Student: A tyrosine sits on a helix of our target, snaclec A7-like from Asterias, facing the strands of an 83-residue minibinder.

The target, possibly a single domain of the protein: MAAMTGMGVDAECATPYCPPPWHGFEGNCYQFIDLQKSWLEAEKYCQMLSHPGKMVHLASIHSSKEDAFIGSLVKSLKHSKKTKADKGESYWIGYHDIGHESVHQWVDETAAVYCNWATGEPNNNPESENCVEKYKQYASQKWNDFDCNAKRQFVCKL

The starting binder: QDENYELEQEDGSIWVIFKDGARVRYKPEDDGKYLLLVQLAPGQTVELPSGEILESQALLEFSSKEEALKNMEKFVEQIKEQQ

How do they meet?

Tutor: That tyrosine is the target's Tyr45, and the binder's sheet lies across it and the nearby Met48 and Leu49. Every structure and binding effect here is computed, not measured.

Student: What happens if the binder changes leucine 37 to asparagine, glutamine 39 to leucine and alanine 58 to leucine?

Tutor: Predicted binding is greatly reduced, and no reliable complex forms. Binder Leu37 originally packs against the target's Tyr45, Met48 and Leu49, while binder Gln39 hydrogen-bonds to target Gln31 and Tyr45. Reversing their polarity may spoil both roles, though no single replacement can be blamed.

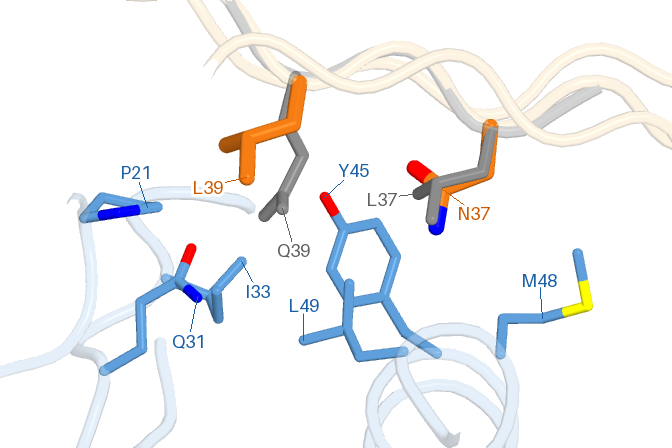
Binder Asn37 and Leu39 overlaid on the earlier pose near target Tyr45 and Met48, with old side chains gray, new ones orange and target residues blue. Dashes in these pictures mark polar contacts in a single prediction; the text counts only contacts that most of the models share.

Student: And glutamine 39 to lysine, glutamine 57 to arginine and leucine 59 to arginine?

Tutor: This candidate badly underperforms in silico, with no dependable pose. It adds three positive charges around the target's Tyr45, perhaps too many for a largely nonpolar patch.

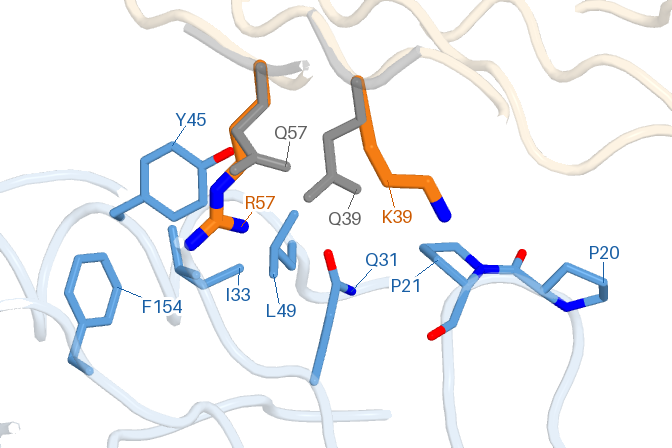
Binder Lys39 and Arg57 overlaid on the earlier pose near target Gln31, Ile33 and Tyr45.

Student: What about glutamine 57 to leucine alone?

Tutor: Predicted affinity falls sharply, and the pose becomes uncertain. Binder Gln57 rests against the target's Ile33, Leu35 and Tyr45, seemingly good company for leucine, so those contacts don't explain it.

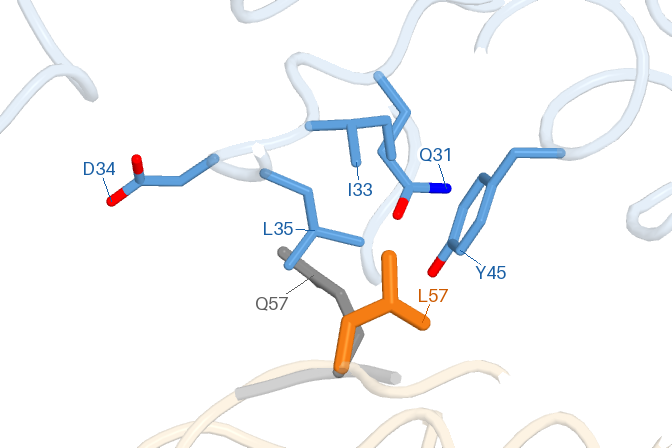
Binder Leu57 overlaid on the earlier pose near target Ile33, Leu35 and Tyr45.

Student: And glutamine 57 to phenylalanine?

Tutor: It is predicted to destabilize the complex severely, again leaving no trustworthy pose. With two hydrophobic replacements faring alike, this position may need a flexible chain with a polar tip.

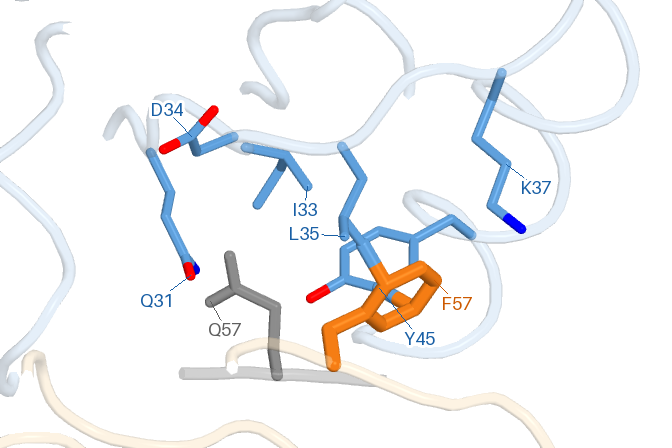
Binder Phe57 near target Ile33, Leu35 and Tyr45.

Student: What does isoleucine 17 to valine do?

Tutor: Predicted binding is essentially unchanged, so the starting design remains the running best. Binder Ile17, on the second strand, only grazes target His51, and valine loses little by falling short.

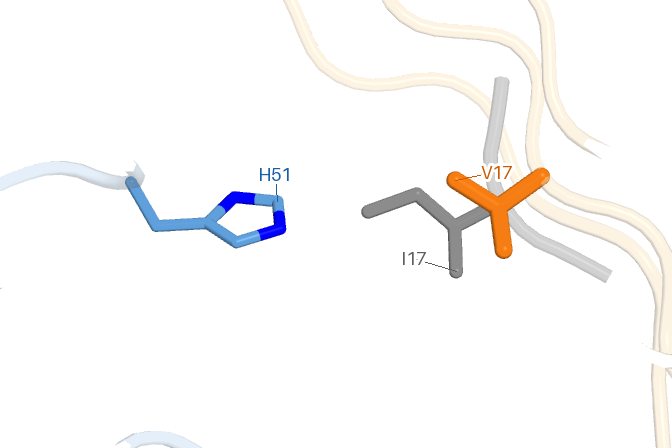
Binder Val17 near target His51.

Student: And arginine 23 to glutamine?

Tutor: Predicted binding is improved, making this the running best. Binder Arg23, on the third strand, hydrogen-bonds to the backbone of target Pro20, whereas glutamine just brushes target Leu49. Binder Trp15 trades target Leu49 for Ser50 and Pro52, and binder Arg25 gains a hydrogen bond to that leucine's backbone. Although binder Gln9 and Gln57 lose some packing, the sheet may settle better overall.

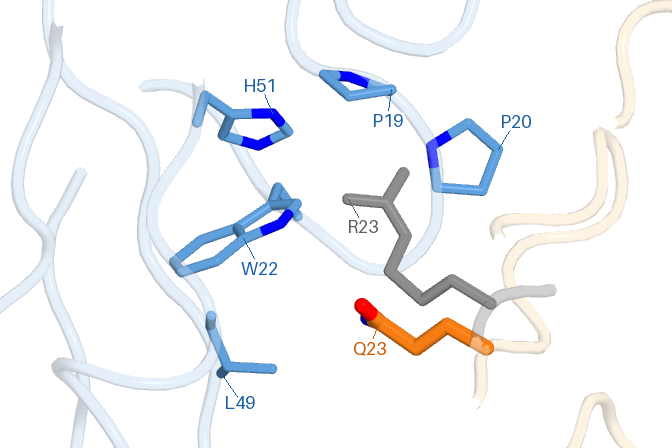
Binder Gln23 near target Pro20, Leu49 and His51.

Student: How about glutamine 57 to lysine with alanine 58 to glutamate?

Tutor: Predicted affinity rises, and both join the running best. Binder Ala58 scarcely reaches the target, but glutamate forms a salt bridge with its Lys37. Binder Lys57 packs on target Leu35 and Tyr45, giving up glutamine's hydrogen bond to that tyrosine. Elsewhere, binder Arg25 loses its new bond, and target Lys44 exchanges a salt bridge with binder Glu29 for packing with binder Leu59. The new charge pair plausibly helps, but isn't tested alone.

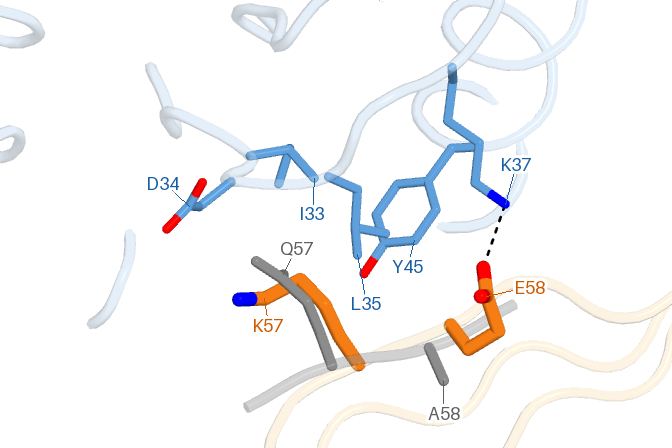
Binder Lys57 and Glu58 near target Leu35, Lys37 and Tyr45.

Student: And glutamine 39 to glutamate?

Tutor: This is predicted to stabilize the complex and is carried forward. Both side chains pack against and hydrogen-bond to target Tyr45. A charged carboxylate may accept the hydroxyl's hydrogen bond more strongly than an amide does.

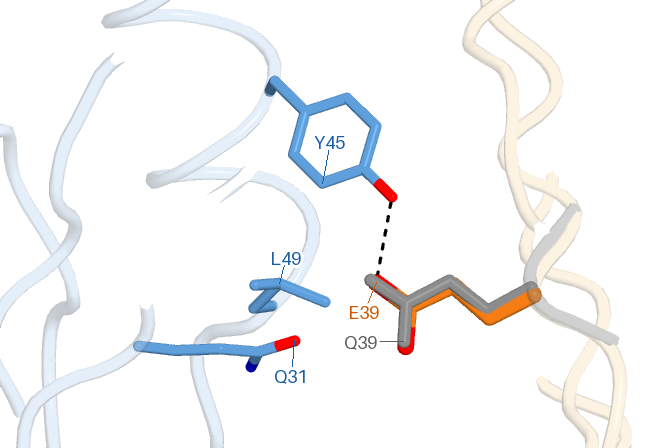
Binder Glu39 near target Gln31, Tyr45 and Leu49.

Student: What about glutamate 29 to glutamine, glutamate 39 to tryptophan and glutamate 58 to phenylalanine?

Tutor: Together they are predicted to impair binding greatly, with no credible pose. Binder Glu29 hardly contacts target Lys44 by now, but rings replace the partners of target Tyr45 and Lys37, the likelier trouble.

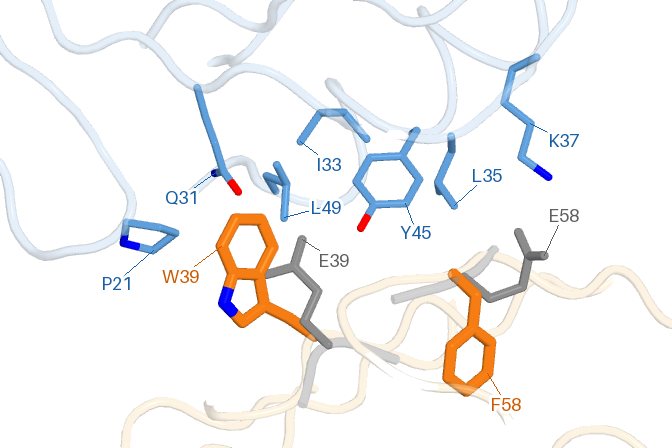
Binder Trp39 and Phe58 overlaid on the earlier pose near target Lys37 and Tyr45.

Student: And leucine 35 to glycine?

Tutor: Predicted binding is reduced. Binder Leu35, on the fourth strand, covers target Met48, which glycine can barely reach, and binder Lys57 slips off target Tyr45. New salt bridges from binder Asp31 and Glu61 to target Lys44 apparently don't compensate.

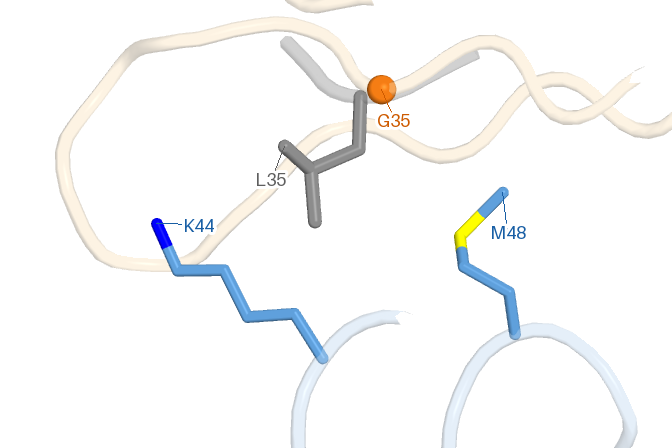
Binder Gly35 near target Lys44 and Met48.

Student: How does leucine 37 to tyrosine fare?

Tutor: Predicted affinity drops steeply. The ring keeps leucine's contacts with target Tyr45 and Met48 and adds Leu49, and new polar contacts appear elsewhere. However, binder Glu39 loses its hydrogen bond, and binder Trp15 and Arg25 lose some packing. The extra bulk probably displaces its neighbors.

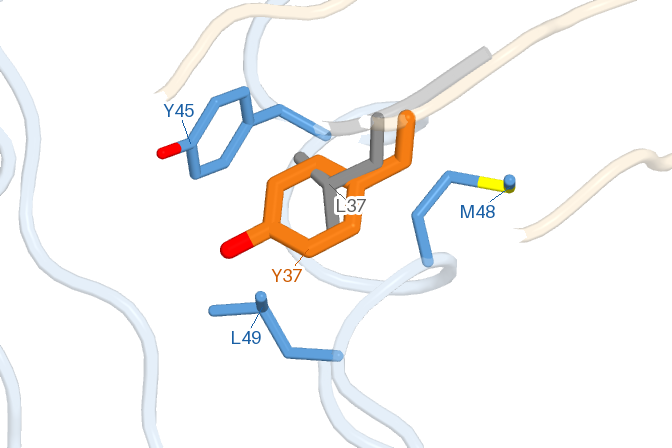
Binder Tyr37 near target Tyr45, Met48 and Leu49.

Student: And leucine 37 to glutamine, lysine 57 to arginine and leucine 59 to lysine?

Tutor: The candidate heavily underperforms in silico and has no settled pose. Both binder leucines pack on target Tyr45 and Met48, so polar replacements plausibly dismantle the hydrophobic center.

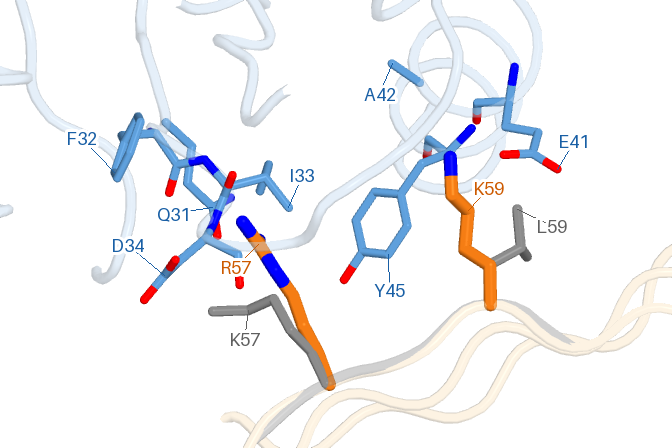
Binder Arg57 and Lys59 overlaid on the earlier pose near target Ile33, Glu41 and Tyr45.

Student: What about glutamate 58 to tyrosine?

Tutor: Predicted binding is much reduced, with no reliable placement. Tyrosine cannot form the salt bridge to target Lys37. Since alanine is tolerated here in earlier designs, bulk may also matter.

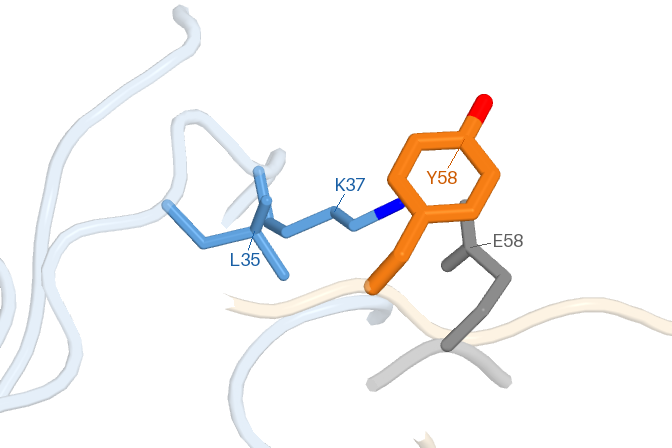
Binder Tyr58 near target Leu35 and Lys37.

Student: And leucine 37 to glutamate with leucine 59 to methionine?

Tutor: The pair is predicted to destabilize the complex greatly, leaving its arrangement uncertain. Burying a charge against target Tyr45 and Met48 seems costlier than the conservative methionine, though their effects aren't separated.

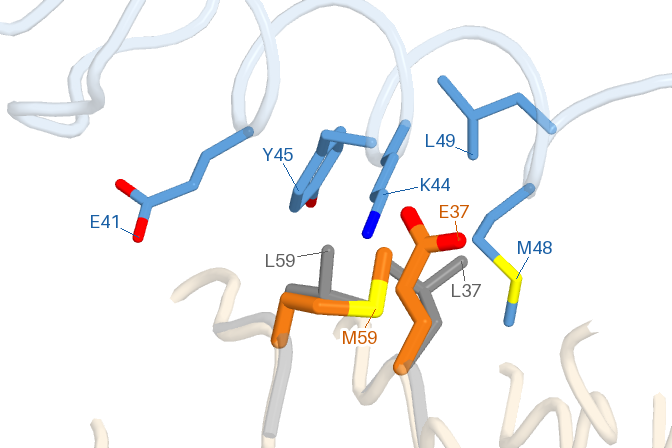
Binder Glu37 and Met59 overlaid on the earlier pose near target Tyr45 and Met48.

Student: What about glutamate 39 to aspartate and glutamate 58 to aspartate?

Tutor: Predicted affinity falls. Binder Asp58 still pairs with target Lys37, but Asp39 loses steady contact with the target, and binder Lys57 also leaves target Tyr45. Reach probably matters at position 39, since aspartate is one carbon shorter.

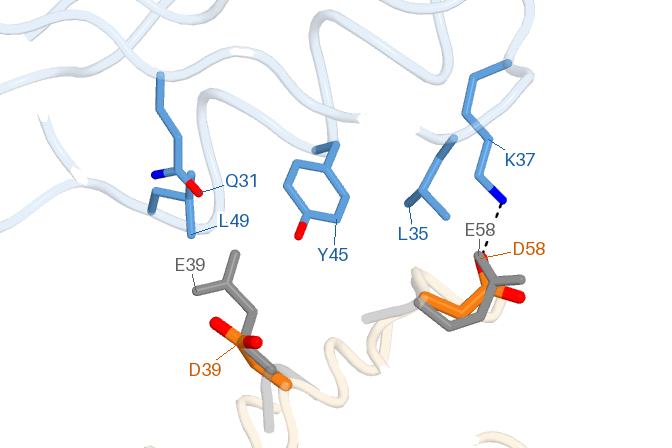
Binder Asp39 and Asp58 near target Lys37 and Tyr45.

Student: And tryptophan 15 to tyrosine with leucine 37 to valine?

Tutor: They are predicted to impair binding severely, and no convincing pose emerges. Binder Trp15 spans the target's Ser50, His51 and Pro52 loop, while binder Leu37 meets the helix. Shrinking either could leave a gap.

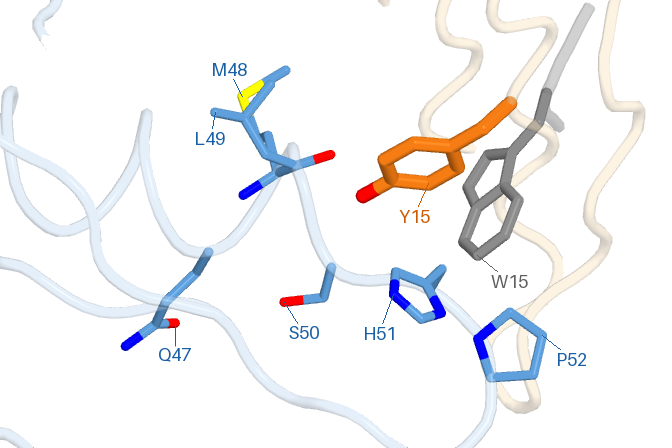
Binder Tyr15 near target Ser50, His51 and Pro52.

Student: How about glutamate 3 to lysine, proline 42 to glutamate and asparagine 71 to threonine?

Tutor: This candidate outperforms the running best in silico and replaces it. The first two positions lie in binder loops and the third in its helix, none steadily touching the target before or after. Binder Lys57 even loses its packing on target Tyr45, so contacts don't explain the gain.

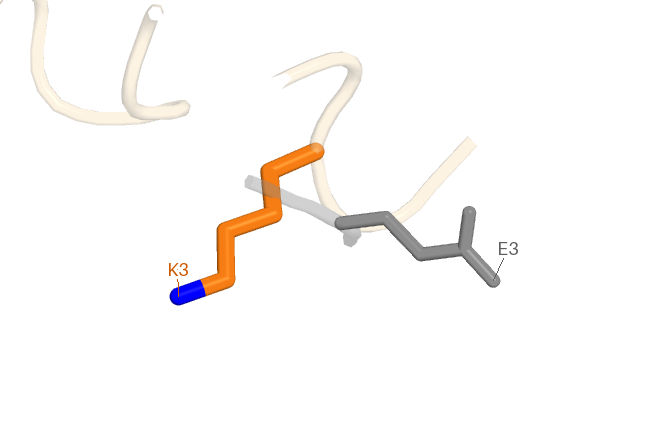
Binder Lys3, with the old binder overlaid on the new pose and no target residue close enough to draw.

Student: And leucine 59 to tryptophan?

Tutor: Predicted affinity plunges, and the pose is no longer dependable. Binder Leu59, on the seventh strand, nestles against target Lys44, Tyr45 and Met48, where a double ring probably doesn't fit.

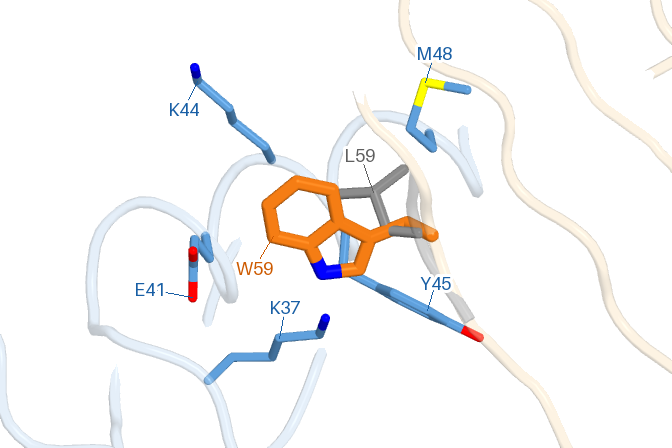
Binder Trp59 overlaid on the earlier pose near target Lys44, Tyr45 and Met48.

Student: Which design is best overall?

Tutor: The one carrying Lys3, Gln23, Glu39, Glu42, Lys57, Glu58 and Thr71. It far outperforms the start in silico, with a confidently predicted interface.

Its sequence: QDKNYELEQEDGSIWVIFKDGAQVRYKPEDDGKYLLLVELAEGQTVELPSGEILESKELLEFSSKEEALKTMEKFVEQIKEQQ

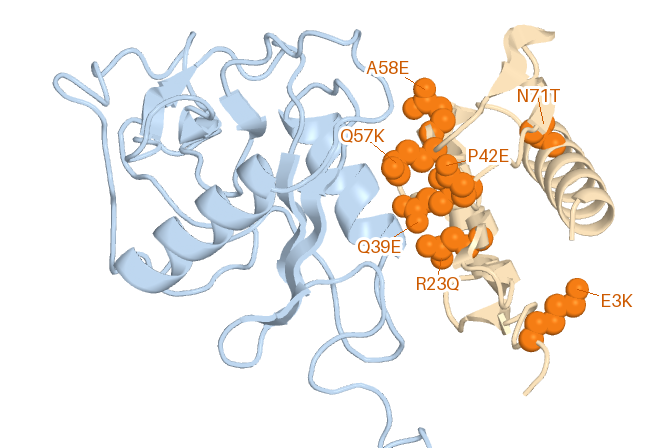
The final complex, with the target pale blue, the binder pale orange and side chains that differ from the start as orange spheres.

Student: So what does this target want from a binder?

Tutor: The predictions favor leucines at binder positions 35, 37 and 59, covering the target helix around Tyr45 and Met48. Beside them, binder Trp15 lies on the target's Ser50 to Pro52 loop, and binder Arg25 hydrogen-bonds to the backbone of target Met48 and Ser50.

Around that center, they favor glutamate at binder position 39 to reach target Tyr45, an acid at 58 for target Lys37, glutamine or lysine at 57, and glutamine over arginine at 23. Binder Glu61 adds a salt bridge to target Lys44.

They disfavor large rings at binder positions 37, 57, 58 and 59, leucine at 57 and glycine at 35. Polar residues in place of the central leucines and a shorter acid at 39 also look unfavorable, though those appear only in combined replacements.